# Fitting a nanobody to a surface of arginines and tryptophans

How does a binder grip a surface that is both charged and greasy? The site on this target, a DUF6966 domain-containing protein from the Mycobacterium avium complex, is mostly helical and mixes arginines, tryptophans and small polar residues. Its charges need partners, while its rings offer nonpolar surface to cover. All structures and binding changes here come from computer prediction, with no laboratory measurement.

The target sequence: MKDDAQMCTAESGNGNANTDNDLEVPADLLGVLDELIDKLPTFDTGTGCQRWVTWLARSRQRIARGDPHGIDELLSAYGGMGSFNDLELNDDLDRLRSRARQIARRTKRELDARDHE

The starting nanobody: QVQLVESGGGLVQAGDSLTLSCAASGRTSSLDEMGWFRQHPGKEREFVASIVLFVDVTYYADSVKGRFTISRDDVKNMVYLQMNSLKPEDTAVYYCAASEKFSPSVGESEFDYWGQGTQVTVSS

Predicted starting complex, target first:
């Protein structure tokens, strides 16, 4: 019933002029998140998976606007029992999930290094 | 910081329709999700329906899918629950609830603000 078709196309158009520590938007991460958001609902129609799609969409929106809290939010999905990591996914989706985490962790390290300037 | 006030409850017959309203006031721009729970006598509150405010996505408990519809009016800061084809087992106190942080689960503990509740009674 509910799926990605109800989500507005989240688009960057937000300038980064309002923060001293603006996130340099990782286009590769946005692309991976877009694939996950597109493919997960057709893979698993259960409410749990659909709510994770909503979580990813929120994080993507924040990241696309240059908000570094979007990286922290996304990474928090990968912790603990019952997390996004616990969803049983096919090989393609599992690779996308892992790639998103990898890019997000790299981006977090770059943000932390810049904050010491 | 957020106050929620429900209205629209009452006594109806099985098969009837009823619309509940929830008015939100205060720091409503911080909310991620609003929804409805219900509590049958002697039982814990159970999830009914919710709407995620930043993407207009809705969720429903299996017991109400196809009969209930949640919607919102952002200008009025209102959330509505349209209840159709009501059954005696829908009899409960209905609570509006809101959360500042969207969660992958819809448990009672994930919602920060609660209304006072409105009684819905469905007679056969």
């Amino acid at each position: 019933m509910k799926d990605d078709a109800q989500m507005c196309t989240a688009e960057s158009g937000n300038g980064n002029a309002n923060t001293d520590n603006d996130l340099e938007v990782p286009a590769d991460l946005l692309g991976v998140l877009d694939e996950l958001i597109d493919k997960l609902p057709t893979f698993d129609t259960g409410t749990g998976c659909q709510r994770w799609v909503t979580w990813l969409a929120r994080s993507r929106q924040r990241i696309a606007r240059g908000d570094p809290h979007g990286i922290d939010e996304l990474l928090s999905a990968y912790g603990g029992m019952g997390s996004f990591n616990d969803l049983e996914l096919n090989d393609d989706l599992d690779r996308l999930r892992s790639r998103a985490r990898q890019i997000a962790r790299r981006t977090k390290r770059e943000l932390d290094a810049r904050d010491h300037e | 910081q957020v106050q929620l006030v429900e209205s629209g409850g009452g006594l109806v017959q099985a098969g009837d329709s009823l619309t509940l309203s929830c008015a939100a006031s205060g720091r409503t721009s911080s909310l991620d999700e609003m929804g409805w729970f219900r509590q049958h006598p002697g039982k814990e509150r159970e999830f009914v329906a919710s709407i995620v405010l930043f993407v207009d996505v809705t969720y429903y408990a299996d017991s109400v899918k196809g009969r209930f519809t949640i919607s919102r009016d952002d200008v009025k800061n209102m959330v509505y629950l349209q209840m159709n084809s009501l059954k005696p087992e829908d009899t409960a106190v209905y609570y509006c609830a809101a959360s500042e942080k969207f969660s992958p689960s819809v448990g009672e503990s994930e919602f920060d603000y609660w209304g006072q509740g409105t009684q819905v009674t469905v007679s056969s």

Residues are numbered sequentially along each chain, without an antibody numbering scheme. Each trial alters the working design, the best so far, and is compared with it. Substitutions are always in the binder, mostly in its binding loops, CDR1 to CDR3.

## Around the target's central helix

What happens with Phe102Leu, in CDR3, where the phenylalanine lies against the target's Arg51, Thr54 and Trp55? The variant is predicted to bind more weakly and is set aside. It has no reliable pose to inspect, but leucine may be a poor stand-in for a flat ring between arginine and tryptophan.

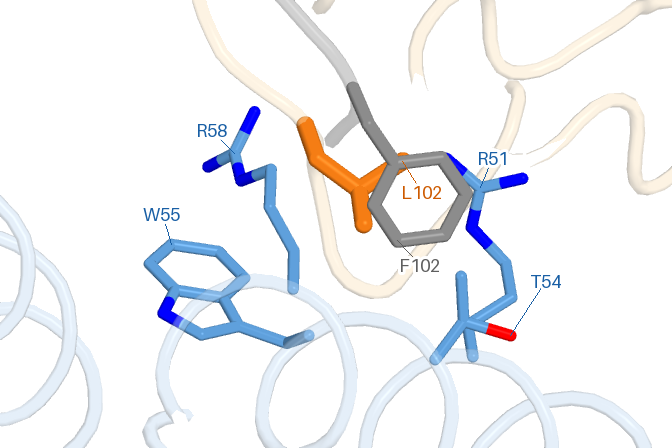
Phe102Leu near the target's Arg51, Thr54, Trp55 and Arg58, with the old side chain gray, the new one orange and target residues blue. In every panel, a dashed line is a polar contact in that particular model; the text counts only contacts that most of the models share.

Val55 in CDR2 only grazes the target's Thr54, and Ser105 in CDR3 only grazes its Arg51. What do Val55Ile and Ser105Tyr do together? The pair is predicted to bind more tightly and enters the working design. Ile55 rests on Thr54, and Tyr105 hydrogen-bonds to the target's Gly82 backbone. Longer reach plausibly helps, though the credit cannot be divided.

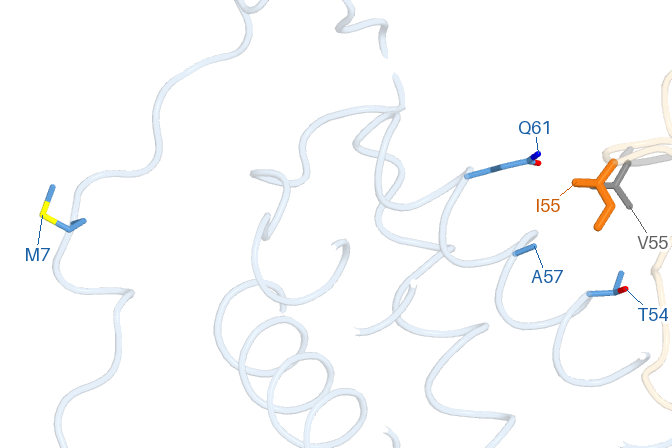
Val55Ile beside the target's Thr54, Ala57 and Gln61.

How about Asp32Glu with Tyr105Ser, given that Asp32 in CDR1 forms a salt bridge with the target's Arg58 and Tyr105 bonds to Gly82? Predicted binding is far weaker, and neither is kept. No dependable pose emerges. Serine is probably too short to reach Gly82, but this trial cannot separate the two changes.

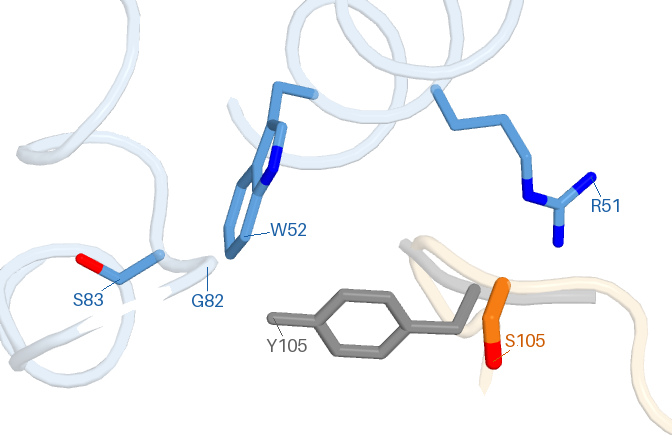
Tyr105Ser, overlaid on the earlier pose, with the target's Arg51, Trp52, Gly82 and Ser83.

## CDR2 opposite the target's Gln50 and Arg51

The binder's Tyr59 leans on the target's Gln50 and Arg51 and hydrogen-bonds to Thr54 and the Gln50 backbone. What does Tyr59Glu bring? It is predicted to bind more weakly, so tyrosine stays. Glu59 touches only Arg51 and forms no salt bridge, apparently giving up surface without finding a charge partner.

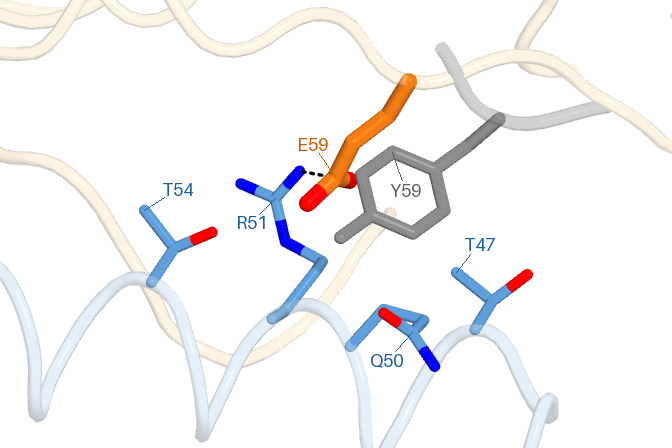
Tyr59Glu among the target's Thr47, Gln50, Arg51 and Thr54.

And Tyr59Ile, replacing that same ring and its hydrogen bonds? This variant is predicted to bind more tightly and is carried forward. Ile59 still covers Gln50 and Arg51, and the nanobody's framework joins in: Phe47 meets the target's Thr47, the Tyr60 backbone bonds to Thr47, and Lys65 bonds to the target's Thr45 backbone. Although the binder's Phe54 loses touch with the target's Thr54, a compact nonpolar side chain seems to let the framework settle closer.

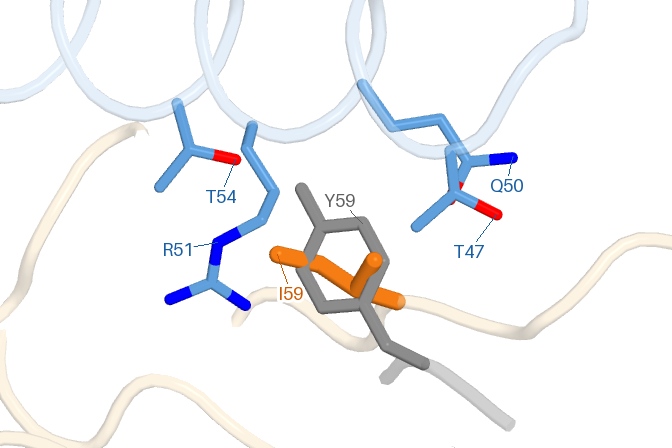
Tyr59Ile with the target's Thr47, Gln50, Arg51 and Thr54.

## The target's tryptophans and Arg58

In this pose, Tyr105 lies on the target's Trp52 and bonds through its own backbone to Arg51. How does Tyr105Thr fare? Binding is predicted to weaken, and tyrosine remains. Thr105 merely brushes Arg51, suggesting it is too small to cover the tryptophan.

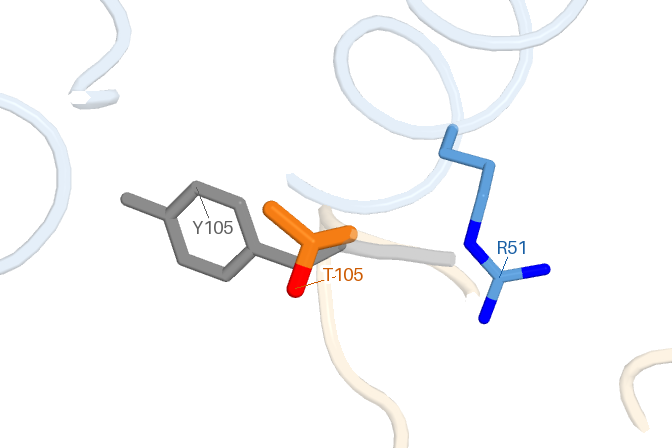
Tyr105Thr near the target's Arg51, with the earlier binder overlaid on the new pose.

What does Asp32Glu do alone to the salt bridge with Arg58? Predicted binding is essentially unchanged, and aspartate stays. Glu32 pairs with both Arg58 and the target's Arg62, so an extra salt bridge need not pay. In hindsight, Tyr105Ser looks the likelier cause of the earlier loss when the two were combined.

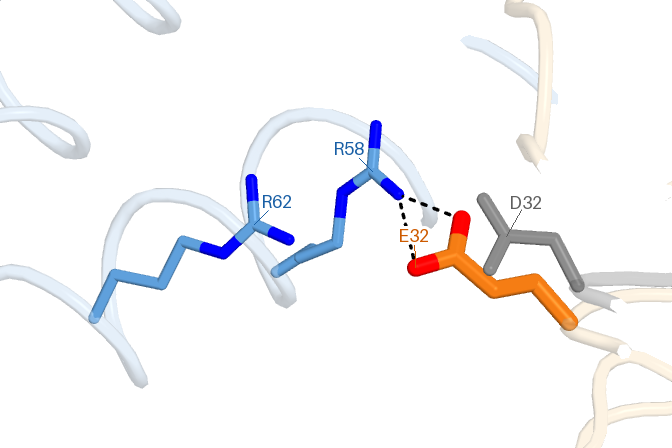
Asp32Glu facing the target's Arg58 and Arg62.

The binder's Phe54 rests on Arg58, and its Pro104 sits against Trp52 and Trp55. What follows from Phe54Thr with Pro104Asp? The pair is predicted to bind far more weakly and is dropped, with no trustworthy pose. Pressing a charge against two tryptophans is plausibly costly, though the threonine may contribute.

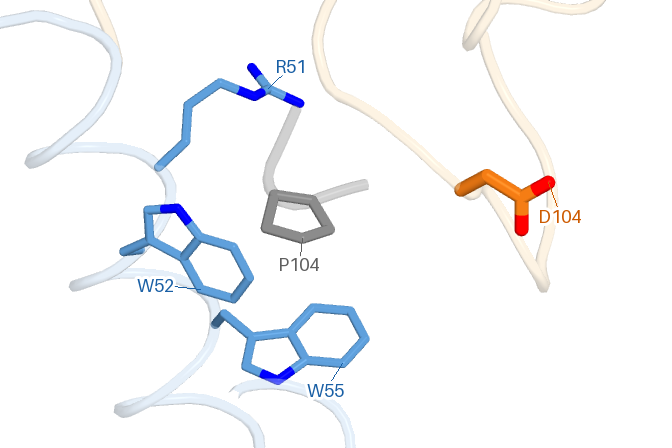
Pro104Asp, overlaid on the earlier pose, with the target's Arg51, Trp52 and Trp55.

What about Phe54Ser with Val57Tyr, taking that ring off Arg58 and enlarging a CDR2 valine that hardly reaches the target's Thr54? The result is predicted to bind far more tightly and becomes the working design. Ser54 hydrogen-bonds to Arg58, while Tyr57 covers the target's Thr54 and Ala57. Ile55 gains Ala57 and Arg58, and Ile59 gains Thr47, although the backbone bonds from Tyr60 to Thr47 and Tyr105 to Arg51 disappear. Relocating the ring appears to seat CDR2 better along the helix, but neither substitution is tested alone.

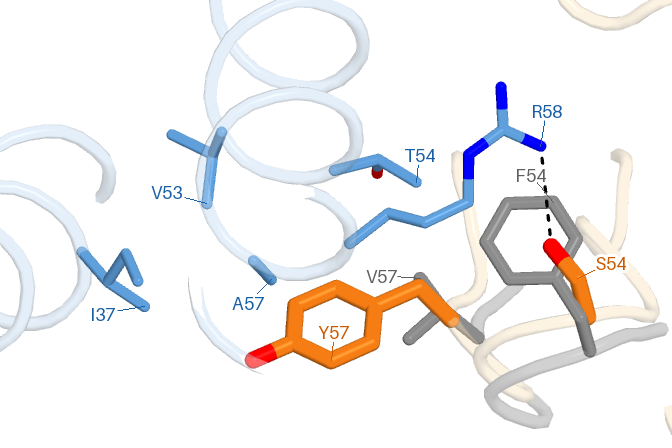
Val57Tyr and Phe54Ser with the target's Val53, Thr54, Ala57 and Arg58.

## Across the target's helices and adjoining loop

Ser54 bonds to Arg58, and Tyr105 now spans the target's Trp52, Gly82 and Ser83 while bonding to its Ser76 backbone. What comes of Ser54Gly with Tyr105His? The variant is predicted to bind more weakly and is not adopted. Gly54 just skims the target's Gln61, and His105 retains only Trp52. Either lost hydrogen bond could matter, as could the reduced coverage.

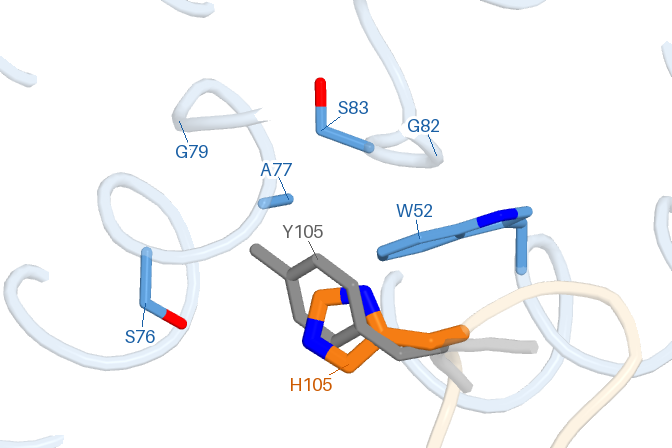
Tyr105His with the target's Trp52, Ser76, Gly82 and Ser83.

What if Ile59Tyr and Tyr105Ser restore two starting residues, replacing the isoleucine on Thr47, Gln50 and Arg51 and the ring on Trp52 and the Gly82 loop? Far weaker binding is predicted, and both are discarded. The pose is uncertain, but the result fits earlier preferences at both positions.

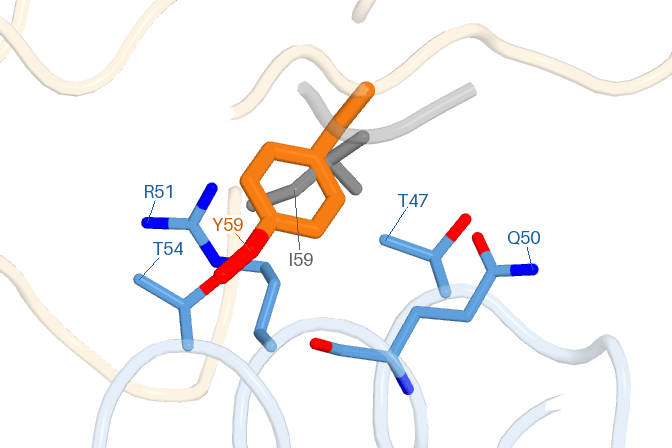
Ile59Tyr near the target's Thr47, Gln50, Arg51 and Thr54.

Asp32 still pairs with Arg58, whereas the binder's Glu100 has no lasting target contact. How do Asp32Glu and Glu100Arg combine? They are predicted to bind more weakly and are left out. Glu32 keeps the bridge and Arg100 finds no steady partner, so contacts do not explain the loss. Since Asp32Glu was neutral earlier, added positive charge near an arginine-rich site is one suspect.

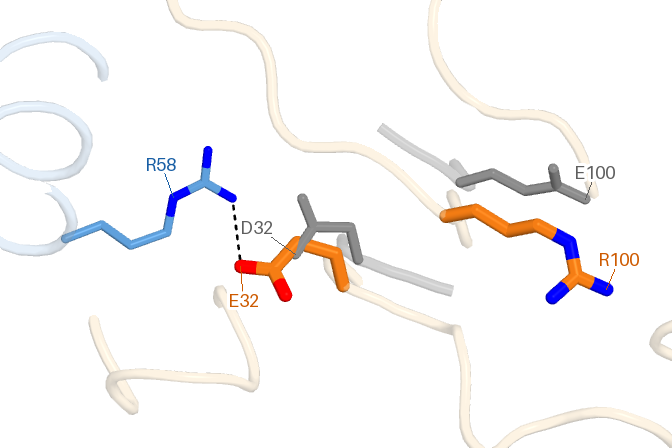
Asp32Glu and Glu100Arg, shown with the target's Arg58.

What is the effect of Leu53Arg with Pro104Ile, where the leucine makes no steady contact and the proline nestles against Arg51, Trp52 and Trp55? This variant is predicted to bind far more weakly and goes no further. Arg53 also stays clear of the target. Ile104 retains the tryptophans but loses Arg51, and Tyr105 comes away from Trp52, Gly82 and Ser83. Proline's rigidity may position its neighbor, though the added charge could also hurt.

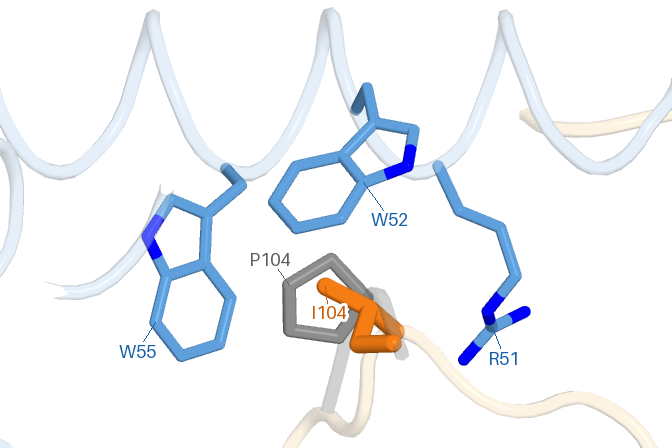
Pro104Ile against the target's Arg51, Trp52 and Trp55.

And Ile59Gln with Pro104Leu, altering the residue on Thr47, Gln50 and Arg51 along with that same proline? Predicted binding falls sharply, so the working design stands. Without a credible pose, a polar side chain at 59 and a looser CDR3 both remain possible causes.

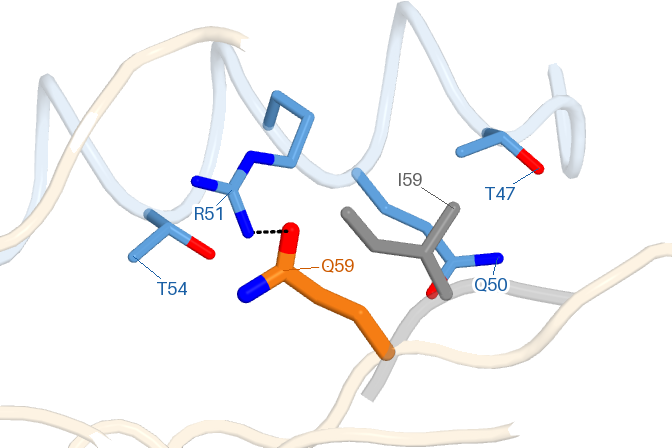
Ile59Gln beside the target's Thr47, Gln50, Arg51 and Thr54.

The binder's Ser103 bonds to Arg51 through its backbone, and Tyr105 bridges Trp52, Ser76 and the Gly82 loop. What do Ser103Tyr and Tyr105Arg yield? The pair is predicted to bind more weakly and is passed over. Tyr103 preserves the backbone bond, but Arg105 touches only Gly82. That points tentatively to position 105, where length seems not to replace a ring.

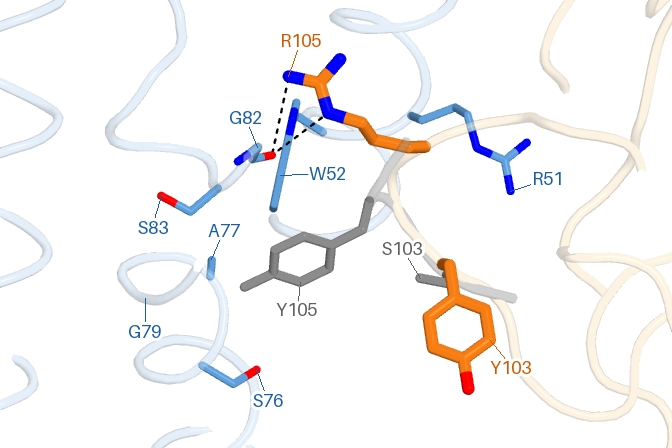
Tyr105Arg and Ser103Tyr with the target's Arg51, Trp52, Ser76, Gly82 and Ser83.

What does Ile59Ala do at the spot covering Thr47, Gln50 and Arg51? It is predicted to bind far more weakly, and isoleucine stays. No convincing pose results, but a lone methyl group probably leaves this space underfilled.

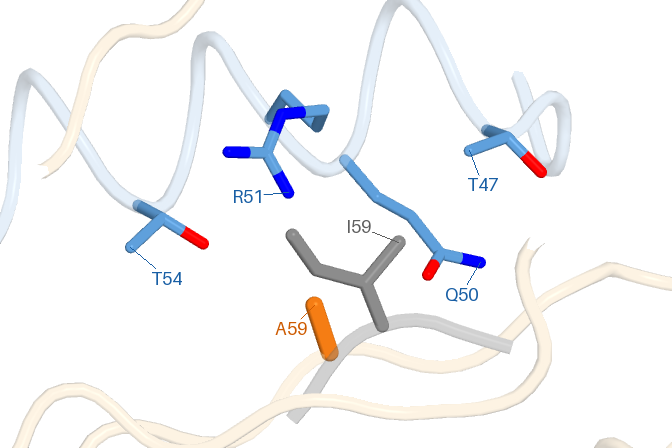
Ile59Ala with the target's Thr47, Gln50, Arg51 and Thr54.

## The whole interface

The best design carries Phe54Ser, Val55Ile, Val57Tyr, Tyr59Ile and Ser105Tyr. It is predicted to bind far more tightly than the starting nanobody, with a confidently modelled interface.

Its sequence: QVQLVESGGGLVQAGDSLTLSCAASGRTSSLDEMGWFRQHPGKEREFVASIVLSIDYTIYADSVKGRFTISRDDVKNMVYLQMNSLKPEDTAVYYCAASEKFSPYVGESEFDYWGQGTQVTVSS

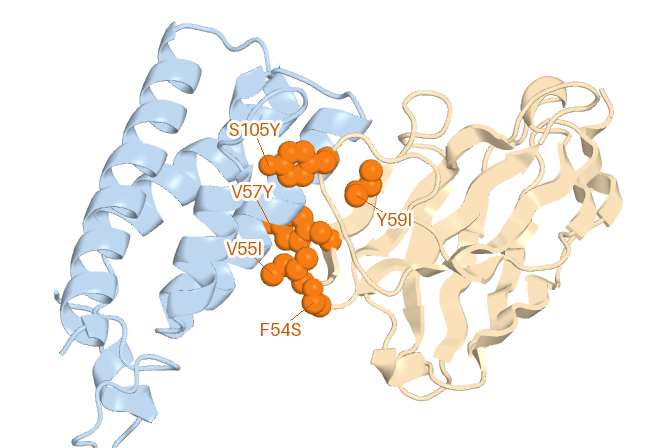
The final complex, with the target pale blue, the binder pale orange and side chains that differ from the start as orange spheres.

The predictions favor a binder that covers the target's helix from Thr47 to Gln61. In CDR2, that means compact nonpolar bulk at 59 and the combination of Ser54, Ile55 and Tyr57. In CDR3, they favor an aromatic ring at 102, proline at 104 against the tryptophans, and tyrosine at 105 reaching toward Ser76 and Gly82. Acidic residues at 32 and 33 pair with the target's Arg58 and Arg51, although 33 is never varied.

The predictions argue against a tiny or acidic side chain at 59 and a small one at 105. Replacing Pro104 and adding arginines also look unfavorable, though that evidence comes only from paired substitutions.